Biochemist: What is the starting design, and how does it sit? The target is a uracil-DNA glycosylase-like domain-containing protein from an Opitutae bacterium.

Target: MGNILNWRPRHGQAYGNRPPTPEEMNFCLPYLRSQIEIVGPRVLIALGKTATDGLLGHDPKRRLSDCRGNWFEFNGIPLMVTYHPSYLLHNPSKASKRKVWEDMLMVMEKLEMPISEKQRGFFL

Starting minibinder, 68 residues: MSRRILFVADRRASDEESLRAARDFLGGFGFRVHRLPDRPSRYFGFVLGVPEAEARRLSARIRRRFFQ

Structural biologist: All structures and outcomes here are computed, not measured. The binder's first strand pairs with the target strand spanning V43 to L47. Its first helix rests against target P85, L88, W101 and M104, while its third strand and second helix meet the target helix running from E24 to V39.

Biochemist: With that as the baseline, what do the binder swaps R4→L and D10→Y do?

Structural biologist: Predicted affinity increases. Binder L4 loses arginine's hydrogen bond to target V39 but keeps the backbone pairing. On the first strand, Y10's larger ring adds packing against target P20. Either swap could be responsible, and both enter the baseline.

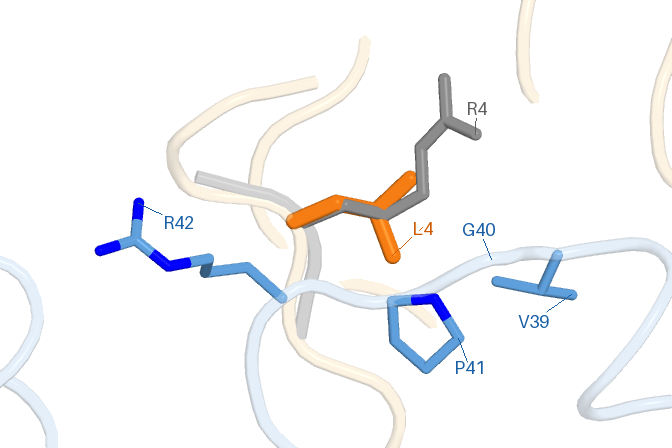
R4→L beside target V39, P41 and R42, with the old side chain gray, the new one orange and target residues blue. Throughout, dashed lines are the polar contacts of just the one model drawn; the text goes by what most predictions agree on, which may be fewer bonds.

Biochemist: What about F7→V with F25→L?

Structural biologist: Predicted affinity holds steady, so the baseline stays. Binder V7 no longer reaches target M104, and L25, on the first helix, only grazes target L88 and V100. The contacts don't explain why these losses are tolerated.

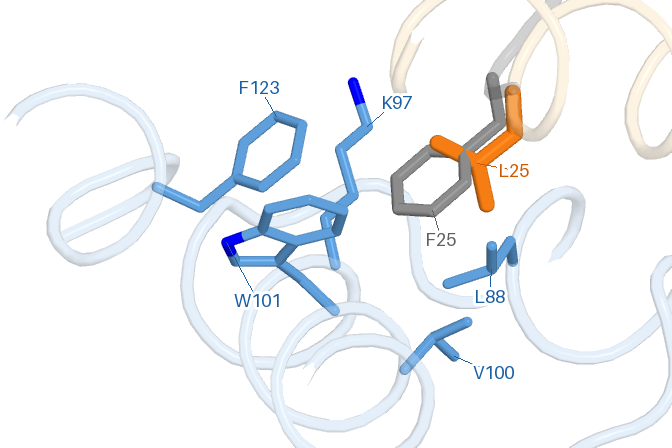
F25→L among target L88, K97, V100, W101 and F123.

Biochemist: And F7→V with F29→M?

Structural biologist: There is little change in predicted affinity. Binder V7 again loses target M104, while M29, on the first helix, trades target F122 and F123 for M104, perhaps compensating.

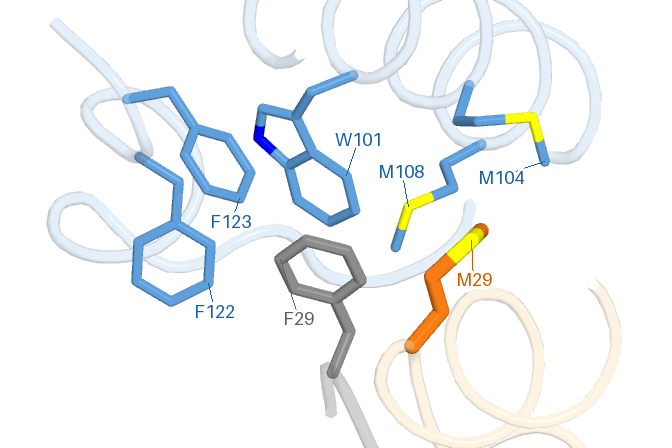
F29→M near target W101, M104, F122 and F123.

Biochemist: How does F29→L with L58→H fare?

Structural biologist: Predicted affinity decreases sharply. Binder L29 keeps the same aromatic partners, but H58, on the second helix, puts a polar ring against hydrophobic target V39, and the binder shifts position. Neither swap can be blamed alone.

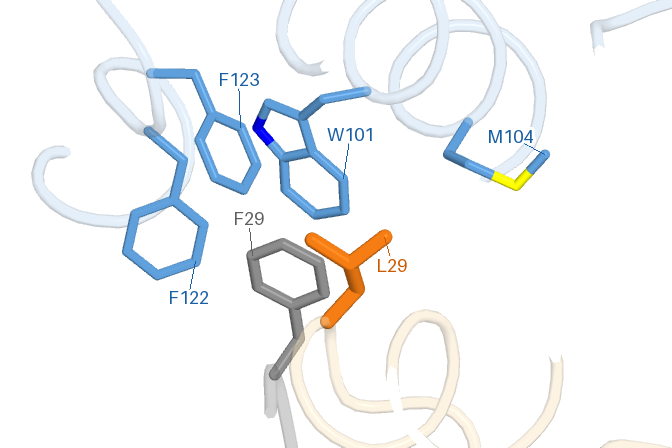
F29→L beside target W101, F122 and F123.

Biochemist: Suppose we combine I5→T, F29→M and Y43→F?

Structural biologist: Predicted affinity is about the same. Binder T5 gives up target V107 and L111 for V43, while M29 retains its aromatic neighbors. On the third strand, F43 lacks the hydroxyl that bonded to target T50's backbone, but gains target M25.

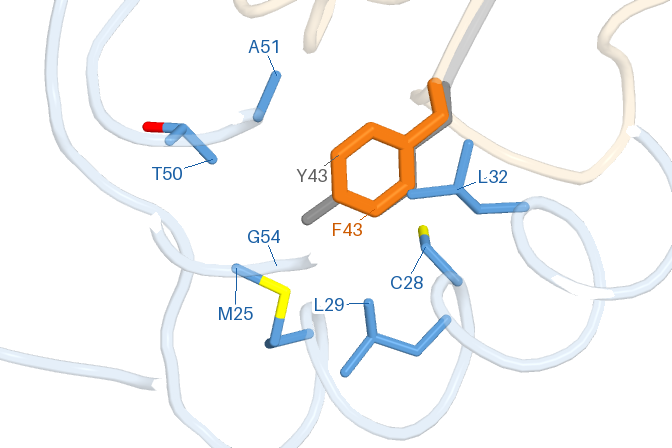
Y43→F among target M25, C28, L32 and T50.

Biochemist: What happens with S2→Q, A9→F and R12→Y?

Structural biologist: Predicted affinity decreases. Binder Q2 loses a backbone hydrogen bond to target R42. F9 extends to target H84 and P85, and the loop residue Y12 gains packing and a hydrogen bond to target T50. Extra contact need not mean a better fit.

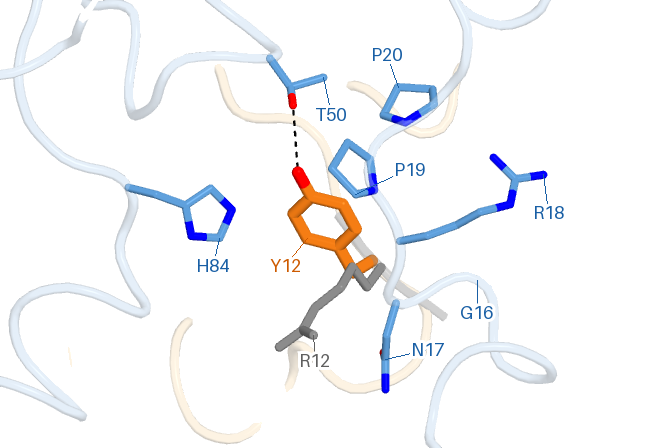
R12→Y near target N17, R18, P19, T50 and H84.

Biochemist: And A9→I, S18→A and Y43→F?

Structural biologist: This design also decreases predicted affinity. Binder I9 reaches target H84 and P85, while neighboring Y10 loses its backbone hydrogen bond to H84, possibly through crowding. A18 loses serine's light contact there, and F43 loses the bond to target T50.

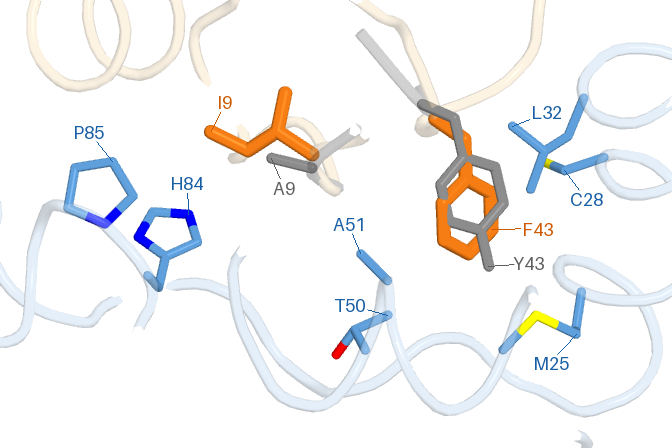
Y43→F and A9→I with target M25, C28, L32, H84 and P85.

Biochemist: What about A9→V with R61→L?

Structural biologist: Again predicted affinity decreases. Binder position 61, on the second helix, touches target I38 either way. V9 meets target H84 and P85, as the other enlargements do, suggesting that this spot suits something small.

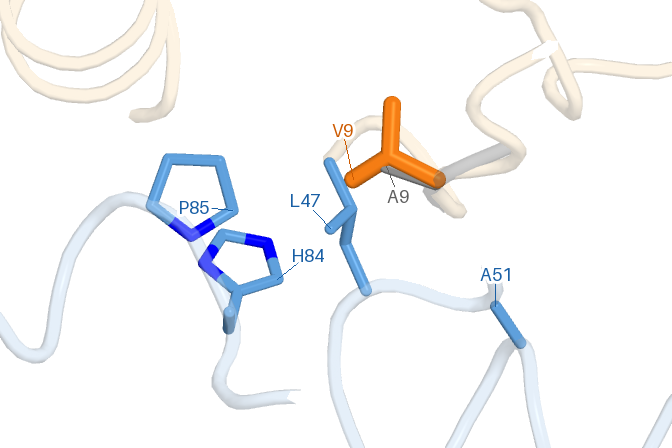
A9→V beside target L47, H84 and P85.

Biochemist: How about F7→L, F29→M and Y43→F?

Structural biologist: Together they increase predicted affinity. Binder L7 keeps target I45 and L47 but loses M104. M29 holds the aromatic cluster and adds a backbone hydrogen bond to target Q119. F43 trades its hydrogen bond for contact with target M25, plausibly suiting that largely nonpolar patch. No swap earns the credit alone, and all three join the baseline.

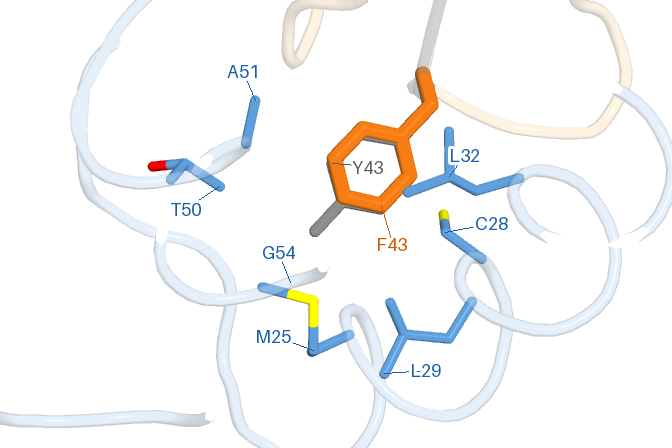
Y43→F against target M25, C28, L29, L32, T50 and A51.

Biochemist: From that baseline, what do I5→V and R39→V do?

Structural biologist: They leave predicted affinity about level. Binder V5 loses target V107 and L111 but touches V43, while the binder's new loop valine finds target Y31. The effects may offset each other.

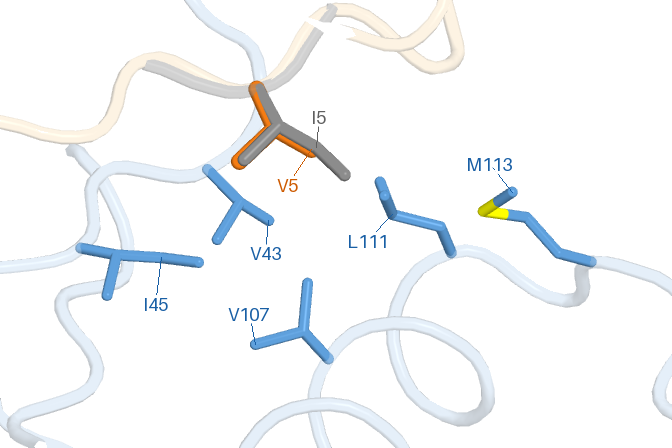
I5→V among target V43, I45, V107 and L111.

Biochemist: And I5→V with Y10→D?

Structural biologist: Here predicted affinity decreases. Binder V5 makes the same trade, D10 gives up target P20, and R65 loses its salt bridge to target E37. That bridge also disappears in the previous design, so it seems an insufficient explanation.

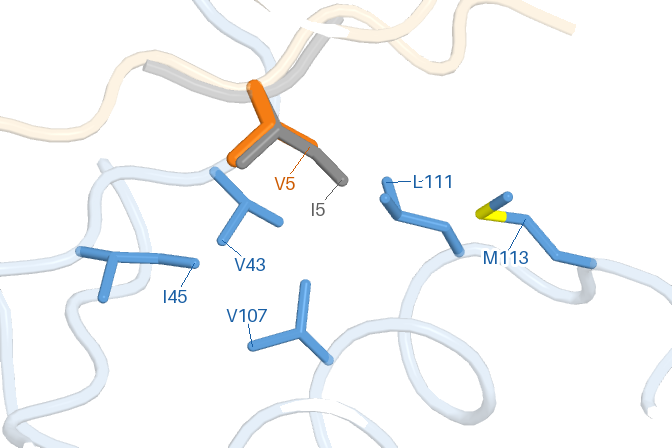
I5→V near target I45, V107, L111 and M113.

Biochemist: What of L4→R, Y10→D and G28→R?

Structural biologist: Predicted affinity hardly moves. Binder R4 regains its hydrogen bond to target V39, and R28 only brushes target F122. D10 loses target P20, but the binder's R42 picks it up.

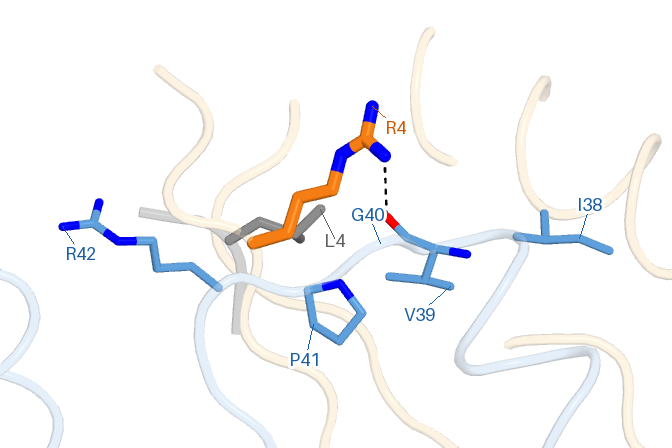
L4→R beside target V39, P41 and R42.

Biochemist: And just L4→R with Y10→D?

Structural biologist: Predicted affinity is again essentially unchanged, with the same exchanges at target V39 and P20. This undoes the earlier favorable pair, so its benefit seems to depend on the rest of the binder. The baseline keeps L4 and Y10.

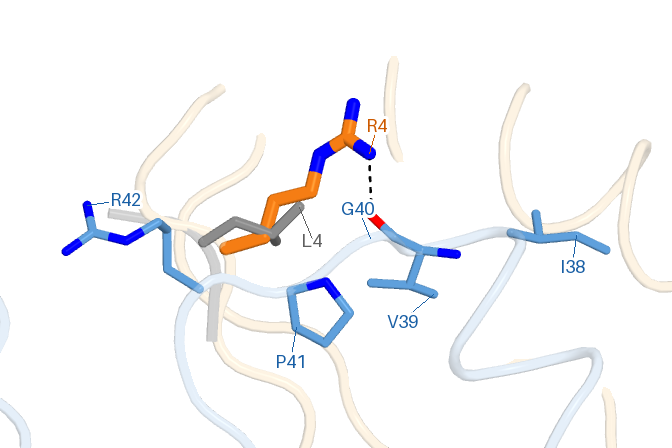
L4→R alongside target I38, V39, G40, P41 and R42.

Biochemist: What do L7→V and I62→L give?

Structural biologist: Much the same predicted affinity. Binder V7 still contacts target I45 and L47, and L62, on the second helix, keeps target I38 and adds Q35. Both sites appear to tolerate modest hydrophobic changes.

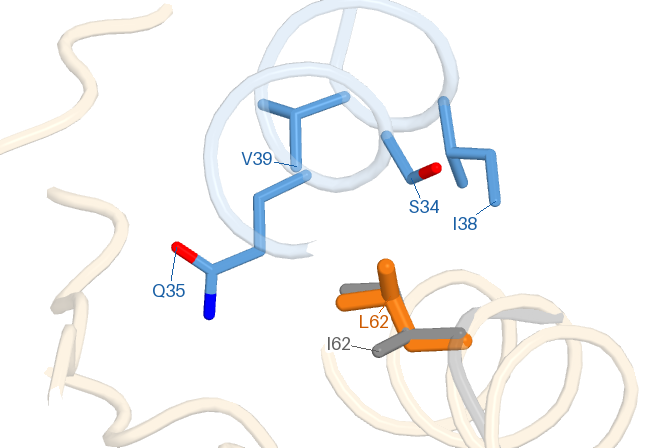
I62→L near target Q35 and I38.

Biochemist: How about L4→Q, S41→E and I62→V?

Structural biologist: No clear change in predicted affinity follows. Binder Q4 loses side-chain packing but preserves the backbone pairing, which may matter more. The loop residue E41 loses target Y31, and V62 stays on target I38.

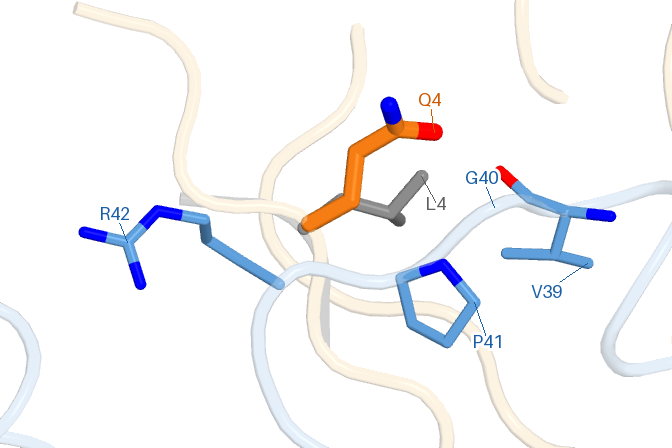
L4→Q beside target V39, P41 and R42.

Biochemist: And I5→V, A9→V and S41→P?

Structural biologist: Predicted affinity decreases steeply. Binder V5 loses target V107 and L111, V9 again meets target H84 and P85, and P41 loses target Y31. Crowding at position 9 and a proline-constrained loop could both contribute.

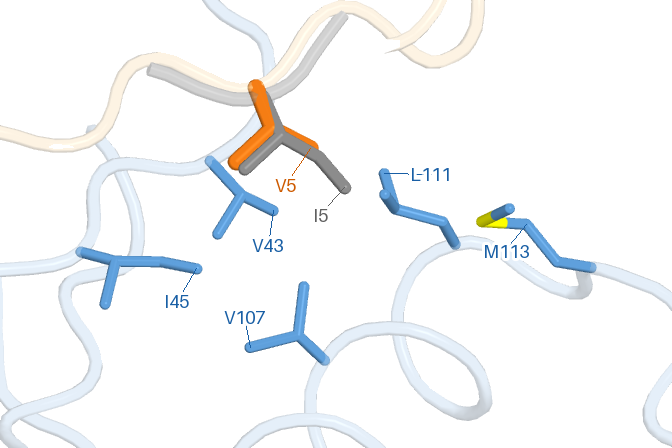
I5→V with target V43, I45, V107 and L111.

Biochemist: What happens with F31→I and L36→Y?

Structural biologist: There is a large decrease in predicted affinity. Both sit in binder loops: I31 keeps target W101 and M108 but loses M104, while Y36 still touches target Q35. Such modest contact changes don't explain the size of the drop.

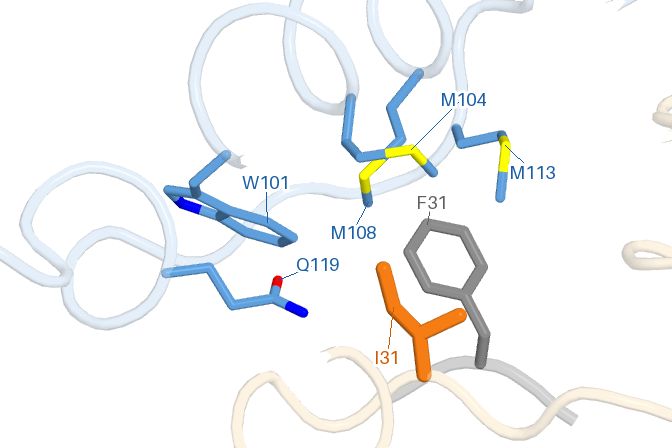
F31→I among target W101, M104 and M108.

Biochemist: What about F25→I with F43→I?

Structural biologist: Predicted affinity decreases greatly. Binder I25 keeps the same partners, but I43 retains only target C28 and L32, losing M25, L29, T50 and A51. A short, branched side chain probably cannot replace the broad ring at one or both sites.

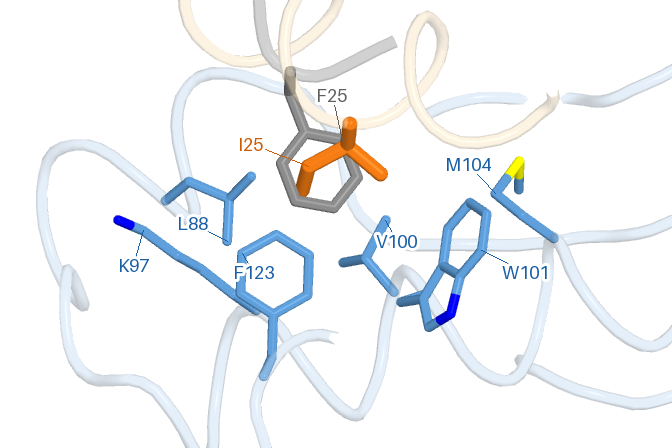
F25→I among target L88, K97, V100, W101 and F123.

Biochemist: And L4→N with F66→W?

Structural biologist: Predicted affinity stays about where it is. Binder N4 hydrogen-bonds to the backbone of target V39 and R42. On the second helix, W66 keeps target Y31 and bonds to S34. These new bonds may simply replace bonds to water.

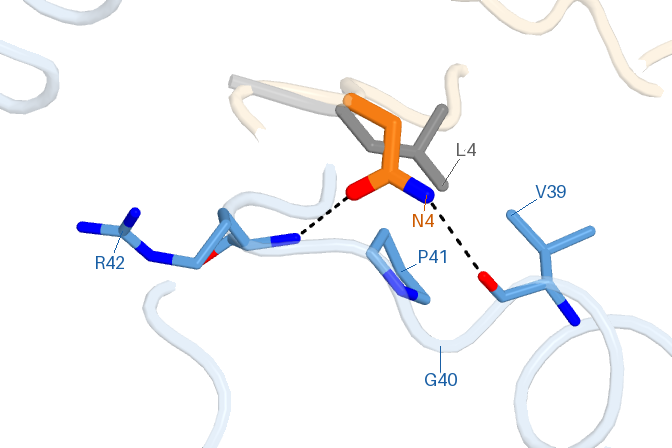
L4→N beside target V39, P41 and R42.

Biochemist: Which design is best overall?

Structural biologist: The baseline carrying R4→L, F7→L, D10→Y, F29→M and Y43→F. Its predicted affinity exceeds that of the start, and its interface is modelled with confidence.

Its sequence: MSRLILLVAYRRASDEESLRAARDFLGGMGFRVHRLPDRPSRFFGFVLGVPEAEARRLSARIRRRFFQ

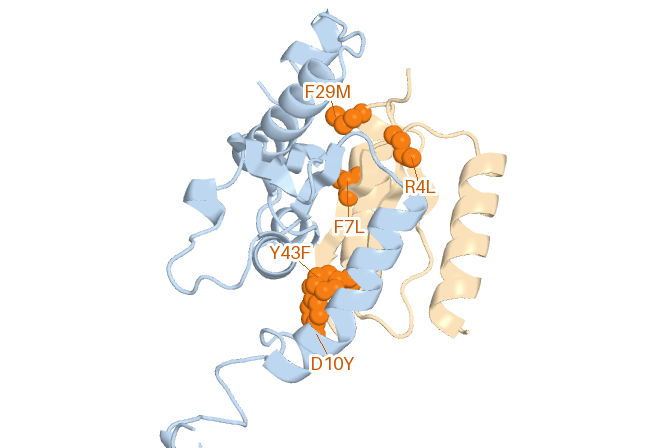
The final complex, with the target pale blue, the binder pale orange and side chains that differ from the start as orange spheres.

Biochemist: So what does this target want from a binder?

Structural biologist: The predictions favor backbone pairing along target R42 to L47, flanked by hydrophobic packing. Binder I5, L6, L7 and V8 line that pairing, though position 7 needs no ring and position 4 accepts polar side chains. Y10 reaches target P20, with a benefit that seems to depend on context.

On one side, they favor binder F25, M29 and F31 around target W101. On the other, they favor the F43 ring across target M25, C28, L29 and L32, with nonpolar L58 and I62 against target I38.

Because the swaps come in groups, the cautions are inferences. The most consistent is to keep binder A9 small, since every design enlarging it lowers predicted affinity. The predictions also disfavor the combinations that put isoleucine in place of the binder's rings at 25, 31 and 43, histidine at 58, or proline at 41.